Designing a minibinder against CST complex subunit Ten1

The target was CST complex subunit Ten1 from Schizophyllaceae.

Target sequence: MPQQERATTTTISSISEAHLGRKLRVAGRLLSYDLPTCLGRVCSKEAAVLVDLSLCAGPWIRDALQGCVMVTGYLEALEKGATVPTVAGRFAAPHPDPRIVLRALLARATPDLDIGLWDKAVGAAHETSEEQFPS

Starting binder sequence: MLDEEIREEIREAERYAEKLIRILKRIFRRLNDGDSPPSKLVAIMYRAAVNLVEDLYEILELNQ

The two are predicted to dock like this:
């Protein structure tokens, strides 16, 4: 194996505390980004996850807002007292679990990705048990 | 650290995989039945191709 651990491809809706410490790859729309904390909210349908983009920050993030992004990183527990980024209004839906954060090692805009097809293919692999090829 | 020749070959592989992704998406849309066995296979191949591109990109970005 290369030095890098292979990421598990996961739908945003299936992320839970069971994934803590694992390297995940997720795709979704970047709905908001909080500059002071470097926390973004990435969503698919009715689910969202907090993403720490501090290692990947750059001007590309402004252009990626409301667009599709792909994030690879480790799911970590968020320190107690951490503040969930505020969006227009008081915590616009969807609301991410504030106790966990995906610490991005790699993130980029993927405007050509079909999130629906991606979620369908990823979700199918979870439900039918893993085959060797899909991971 | 990867040498530049290897990095360029990785970029070339990424470009071919991106083209494959676009073709697989087009095929899936034309099959017009997301639950048929051919549609399921194309979706699985789409996922695999997207992950290939992301793995290649990760190699380039994390081994500069």
């Amino acid at each position: 194996m290369p030095q890098q651990e292979r990421a598990t491809t996961t739908t945003i809706s299936s992320i839970s505390e069971a994934h803590l410490g694992r390297k995940l790859r997720v795709a979704g729309r970047l709905l908001s980004y909080d500059l002071p904390t470097c926390l973004g909210r990435v969503c698919s349908k009715e689910a969202a996850v907090l993403v720490d983009l501090s290692l990947c920050a750059g001007p590309w993030i402004r252009d990626a807002l409301q667009g599709c992004v792909m994030v690879t990183g480790y799911l970590e527990a968020l320190e107690k007292g951490a503040t969930v980024p505020t969006v227009a209004g008081r915590f616009a839906a969807p609301h991410p679990d504030p106790r966990i954060v995906l610490r991005a090692l790699l993130a980029r805009a993927t405007p050509d990705l079909d999130i629906g097809l991606w979620d369908k293919a990823v979700g199918a692999a979870h439900e039918t048990s893993e085959e060797q090829f899909p991971s | 650290m990867l040498d530049e020749e290897i990095r360029e070959e990785i970029r070339e592989a990424e470009r071919y995989a991106e083209k494959l992704i676009r073709i697989l998406k087009r095929i899936f849309r034309r099959l017009n039945d997301g639950d048929s066995p051919p549609s399921k296979l194309v979706a699985i191949m789409y996922r695999a191709a997207v992950n290939l591109v992301e793995d290649l990109y990760e190699i380039l970005e994390l081994n500069q």

All the structures here were computed, not measured, so every effect on binding is a prediction.

We began with E14I/A43L/L62F, and the predicted effect was positive. On the binder's second helix, Ala43 had touched only the target's Ala121, whereas leucine also reached Leu117 and Lys120. Phe62 settled against the target's Leu105, which Leu62 had only grazed. On the first helix, Ile14 gave up a salt bridge to the target's Arg108. Added nonpolar contact may have outweighed that loss, though no single replacement could take the credit. This candidate became the incumbent, the design to beat.

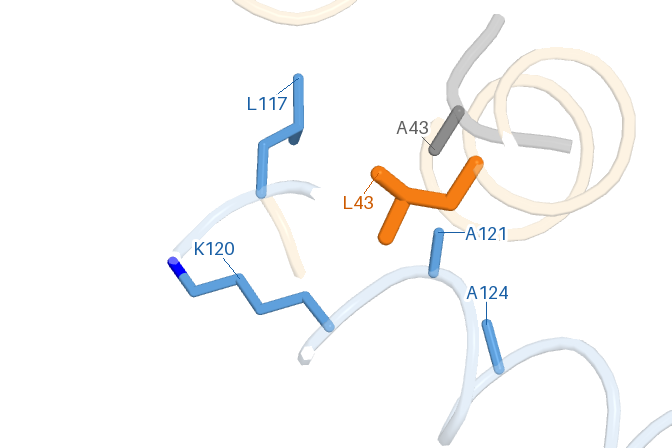
A43L near the target's Leu117, Lys120, Ala121 and Ala124, with the old side chain in gray, the new one in orange and target residues in blue. In every panel, a dashed line is a polar contact in that particular model; the discussion ignores those that don't recur across predictions.

N51Y/F62N had a strongly negative predicted effect and was dropped. The binder's Asn51 had hydrogen-bonded to the target's Thr9 and Arg25, and Phe62 had covered Leu105. The candidate could not be placed reliably on the target, so there were no new contacts to read. A bulky ring in a small polar site, or the loss of nonpolar cover, could have been responsible.

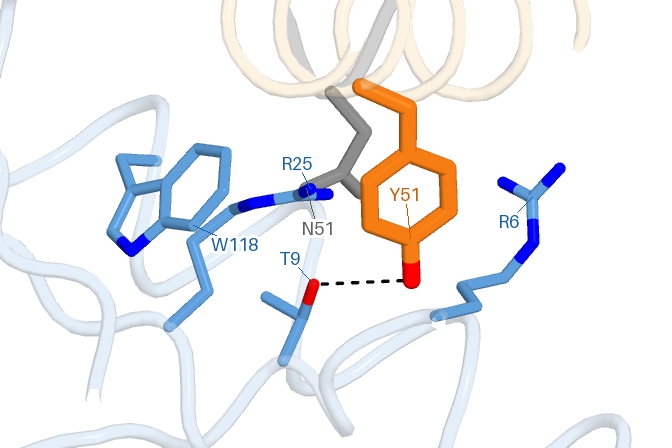
N51Y with the target's Arg6, Thr9, Arg25 and Trp118.

With V50I, the predicted effect was positive, and we had a new incumbent. Valine, in the middle of the binder's second helix, had touched the target's Leu113 and Trp118, while isoleucine kept only Trp118. The extra carbon may have fitted the tryptophan more snugly, but the contacts alone did not explain the gain.

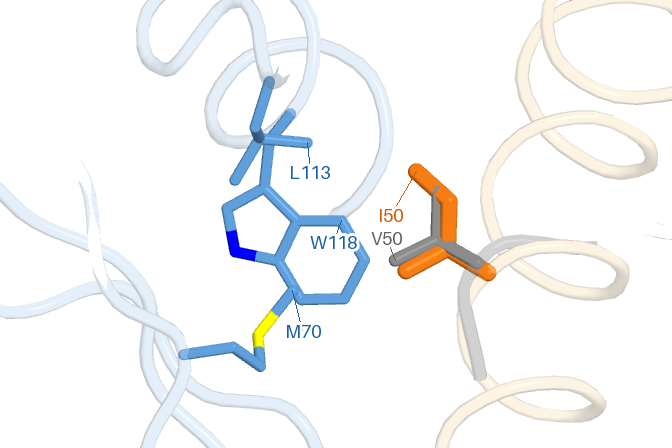
V50I beside the target's Met70, Leu113 and Trp118.

F28L/R47Q was neutral in the prediction, leaving the incumbent in place. Leu28 met the target's Leu117 just as phenylalanine had. Gln47 retained arginine's contacts with the target's Trp118, Ala121 and Ala125 but lost Val122. Elsewhere, the binder's Lys40 gained a salt bridge to the target's Glu127, while its Arg29 lost one to Asp114. Neither the ring at 28 nor the charge at 47 seemed essential.

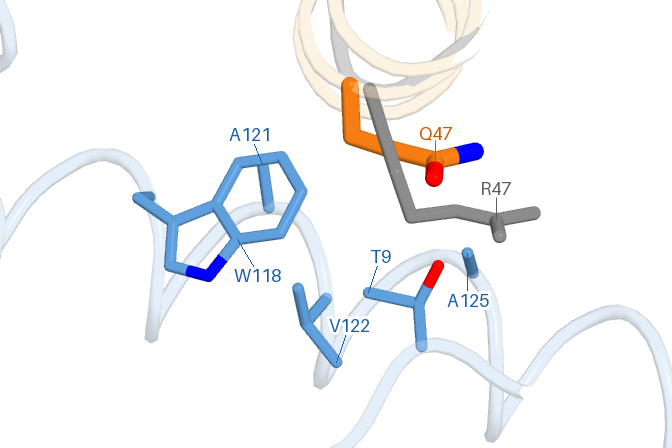
R47Q among the target's Thr9, Trp118, Ala121, Val122 and Ala125.

The predicted effect of E61K was positive. Near the end of the binder's second helix, Glu61 had hardly reached the target's Leu106, whereas lysine made a hydrogen bond to the backbone of Leu105. Lysine can donate a hydrogen bond to a backbone carbonyl and a charged glutamate cannot, which probably explained the gain. We carried Lys61 forward.

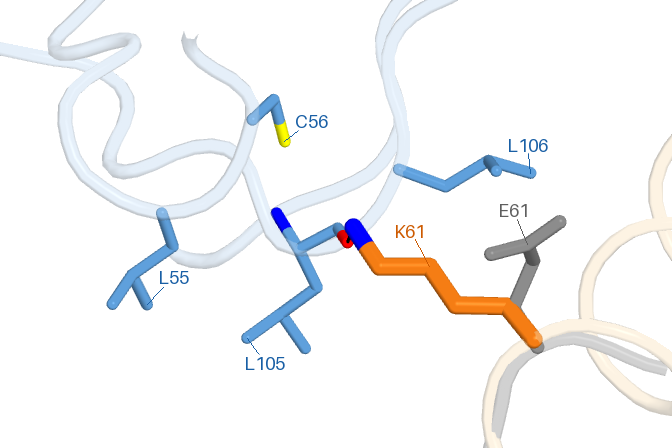
E61K with the target's Leu55, Cys56, Leu105 and Leu106.

For E54D/Y57K/N63H, the predicted effect was sharply negative, and the incumbent stayed. Asp54 preserved glutamate's salt bridge to the target's Arg108 and added one to Arg25, but the binder's Glu58 lost its own bridge to Arg25. Tyr57 had lain against Arg108, and lysine now put a positive charge next to it. His63, like the asparagine before it, scarcely met the target. Charge repulsion was a plausible cause, although the shorter acid at 54 might also have contributed.

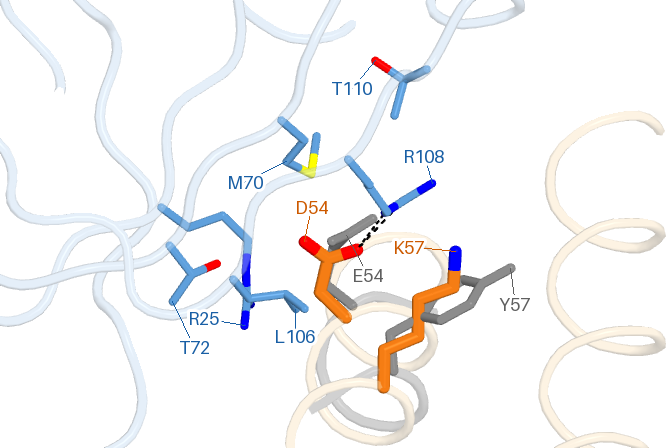
E54D and Y57K facing the target's Arg25, Met70, Thr72, Leu106, Arg108 and Thr110.

E58A made essentially no predicted difference and was not adopted. The binder's Glu58 had formed salt bridges with the target's Lys23 and Arg25 and rested on Leu106, and alanine kept only a faint touch on that leucine. Salt bridges at a surface often barely repay the cost of displacing water, and alanine suits a helix well, so the changes may have balanced.

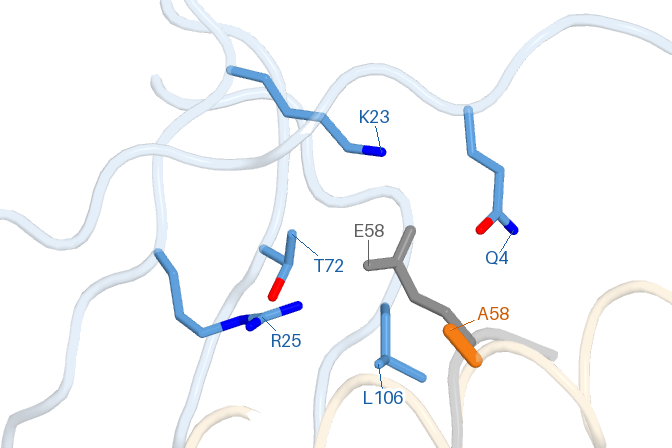
E58A near the target's Gln4, Lys23, Arg25, Thr72 and Leu106.

F28W/L43V/Y57S produced a large negative predicted effect and was set aside. Trp28 touched the target's Leu117 and Lys120, as phenylalanine had. The shorter Val43 no longer reached Leu117, and Ser57 all but lost tyrosine's contact with Arg108. New polar contacts, including a salt bridge from the binder's Glu18 to Arg108, did not compensate. Thinner packing at 43 and 57 was a reasonable suspect, but the tryptophan could not be cleared.

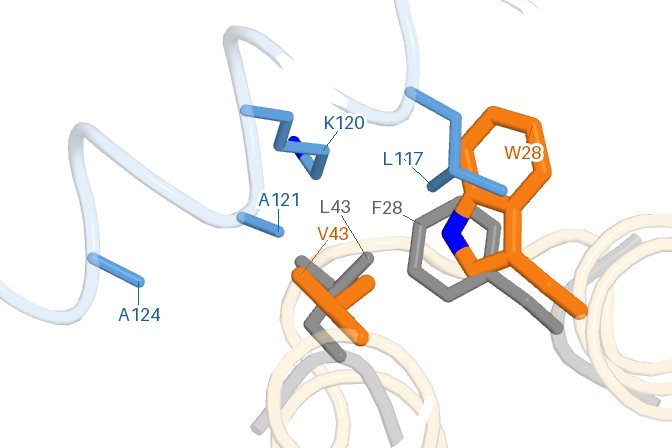
L43V and F28W against the target's Leu117, Lys120, Ala121 and Ala124.

On its own, E54M had a negative predicted effect, so the glutamate was kept. Methionine still lay against the target's Arg25 and Met70 and even reached Leu106, but it could not form the salt bridge to Arg108. A new hydrogen bond from the binder's Tyr57 to that arginine was not enough. Between these arginines, negative charge apparently mattered more than extra nonpolar contact.

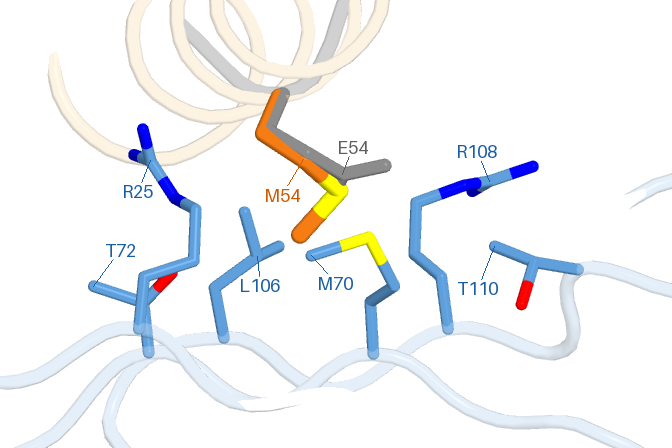
E54M with the target's Arg25, Met70, Thr72, Leu106, Arg108 and Thr110.

The prediction for E18D was neutral, and the incumbent stood. Glu18, on the binder's first helix, had only brushed the target's Arg108, and the shorter aspartate made no lasting contact. There had evidently been little to lose.

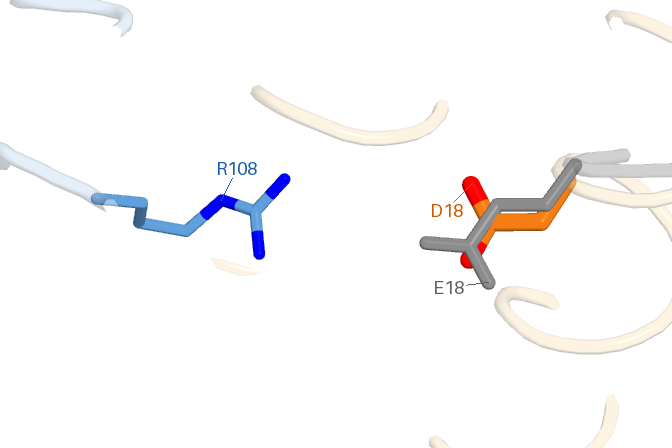
E18D and the target's Arg108.

F28Y/R47A came out with a positive predicted effect and became the incumbent. Tyr28 stayed on the target's Leu117 but left Lys120. Arg47 had hydrogen-bonded to the target's Thr9 and stretched across Trp118, Ala121, Val122 and Ala125, whereas alanine touched only Ala121. Meanwhile, the binder's Ile44 gained contact with the target's Ala124. A small side chain may have let the helices sit together more comfortably, but the contacts did not clearly explain the gain, and neither replacement was tested alone.

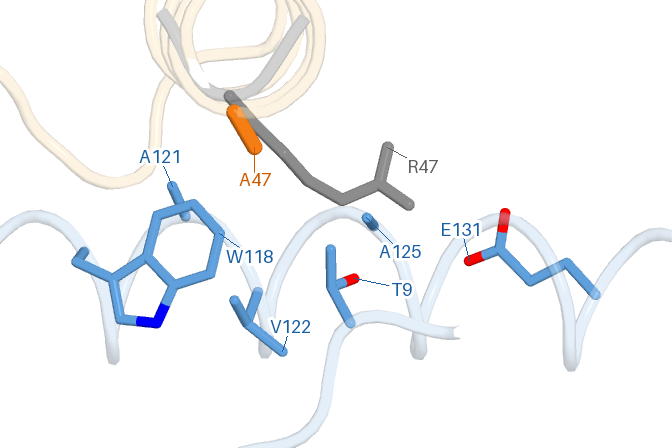
R47A with the target's Thr9, Trp118, Ala121, Val122, Ala125 and Glu131.

When Y46I was tried, the predicted effect was negative, and we retained the tyrosine. From the binder's second helix, its ring had rested on the target's Leu117, while isoleucine found no stable partner. Being hydrophobic was apparently insufficient here, since the side chain also needed the reach or shape to meet the leucine.

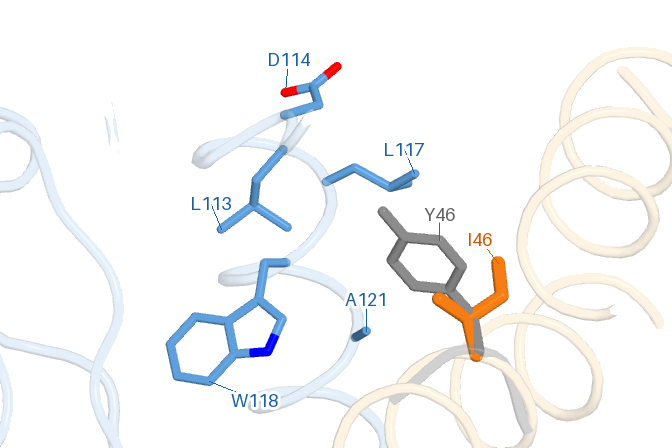
Y46I near the target's Leu113, Asp114, Leu117, Trp118 and Ala121.

L43M/I44Y/E54L was strongly negative in its predicted effect and went no further. Met43 kept leucine's contacts with the target's Leu117, Lys120 and Ala121. Tyr44 touched Ala124 but, unlike isoleucine, missed Ala125. Leu54 stayed against the target's Arg25 and Met70 while losing Arg108, salt bridge included. That loss echoed E54M, although the larger penalty suggested that leucine fitted less well or that the other replacements added to the cost.

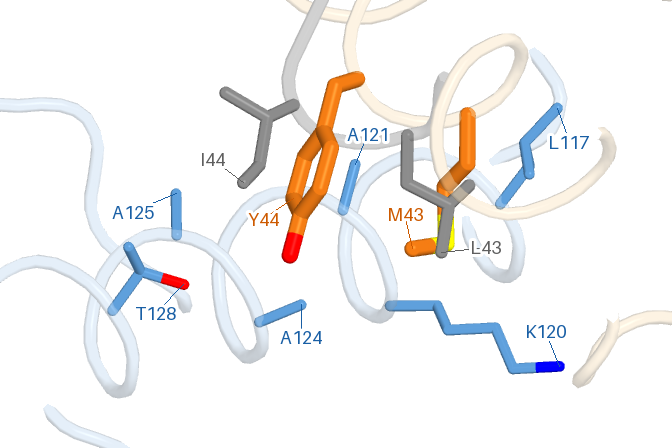
L43M and I44Y along the target's Leu117, Lys120, Ala121, Ala124, Ala125 and Thr128.

The predicted effect of K25E/E54K/D55I was also heavily negative, and the incumbent was unchanged. The binder's Lys25 had leaned on the target's Leu117, while Glu54 and Asp55 had formed salt bridges with Arg108 and Arg25, respectively. No trustworthy arrangement of the complex emerged. Removing both acids and presenting a lysine to the arginines probably spoiled the charge match, though K25E could have played a part.

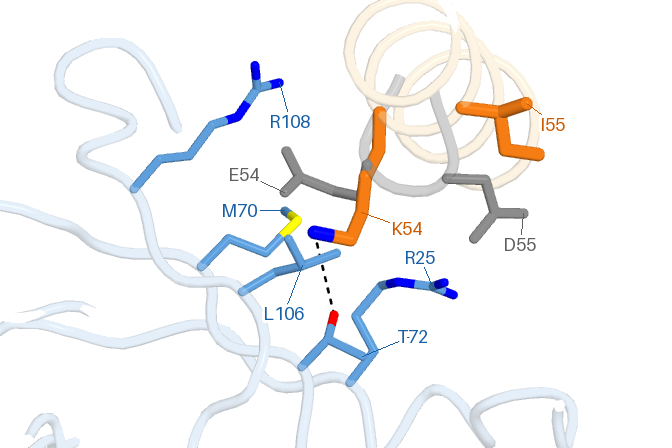
E54K and D55I opposite the target's Arg25, Met70, Thr72, Leu106 and Arg108.

With I50F/N51K/E58D came a large negative predicted effect, and the candidate was discarded. Phe50 extended isoleucine's contact with the target's Trp118 to Met70 and Leu113. Lys51 lost asparagine's hydrogen bond to Arg25 and brought its charge close to the target's Arg6. Asp58 lost the bridges to Lys23 and Arg25, but E58A had shown that loss to be tolerable. Suspicion therefore fell on repulsion at 51 or crowding at 50.

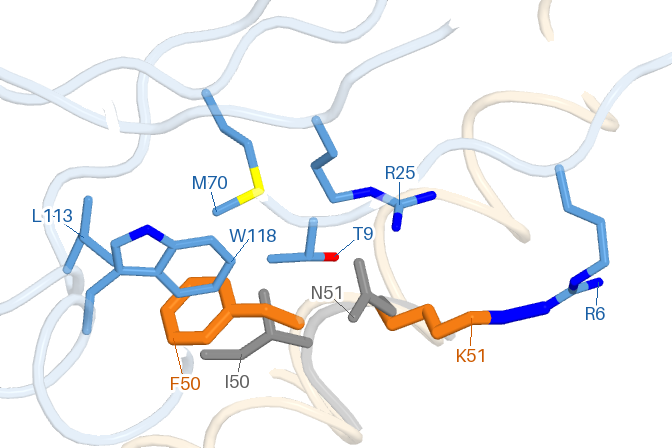
I50F and N51K among the target's Arg6, Thr9, Arg25, Met70, Leu113 and Trp118.

Y57E left the prediction about level, so Tyr57 remained. Glutamate lay against the target's Arg108, as tyrosine had, and added a salt bridge to it. An aromatic ring and a long acid seemed to be comparable partners for this arginine.

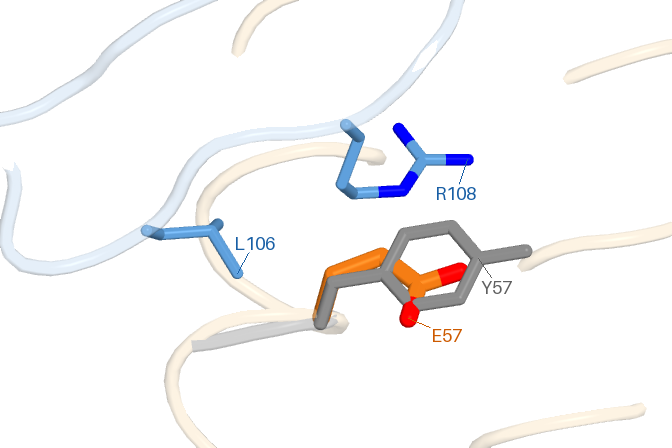
Y57E beside the target's Leu106 and Arg108.

The best design overall was thus the incumbent carrying E14I/F28Y/A43L/R47A/V50I/E61K/L62F. Its predicted effect relative to the start was strongly positive, and its interface was modeled with confidence.

Final binder sequence: MLDEEIREEIREAIRYAEKLIRILKRIYRRLNDGDSPPSKLVLIMYAAAINLVEDLYEILKFNQ

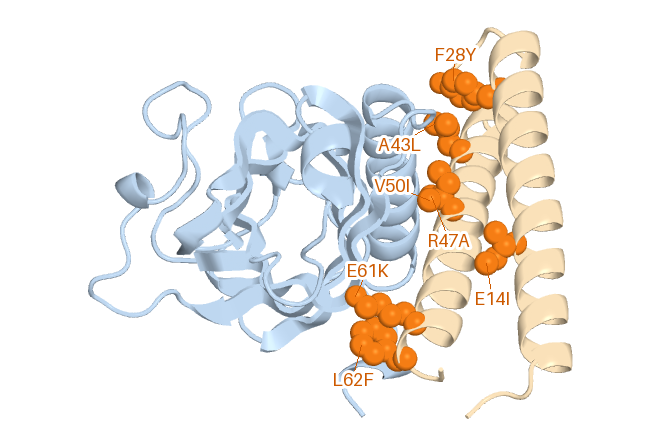
The whole final complex, with the target in pale blue, the binder in pale orange and side chains that differ from the start as orange spheres.

So what did this target want? Against the target helix running through Leu117, Trp118, Ala121 and Ala124, the predictions favored a well-fitted, largely nonpolar surface. On the binder, that meant tyrosine rather than isoleucine at 46 and isoleucine rather than valine at 50. Leu43, Tyr28 and the small Ala47 were favored too, though only as parts of combinations, with Lys25 and Ile44 completing the patch.

Against the target's strands, the predictions favored acidic and polar partners for Arg25 and Arg108. The binder's Glu54 had the clearest support, accompanied by Asn51 and Asp55, whose replacements were never isolated. Position 57 accepted tyrosine or glutamate, and the salt bridges from 58 appeared dispensable. At the target's Leu105, the favored arrangement was a lysine at binder position 61 bonding to the backbone, with Phe62 alongside.

The predictions argued against removing the charge at binder position 54 or the ring at 46. More tentatively, since the evidence came from combinations, they disfavored lysine at 51, 54 or 57 near the target's arginines, a bulky ring at 51, and shorter side chains that lost contact at 43 and 57.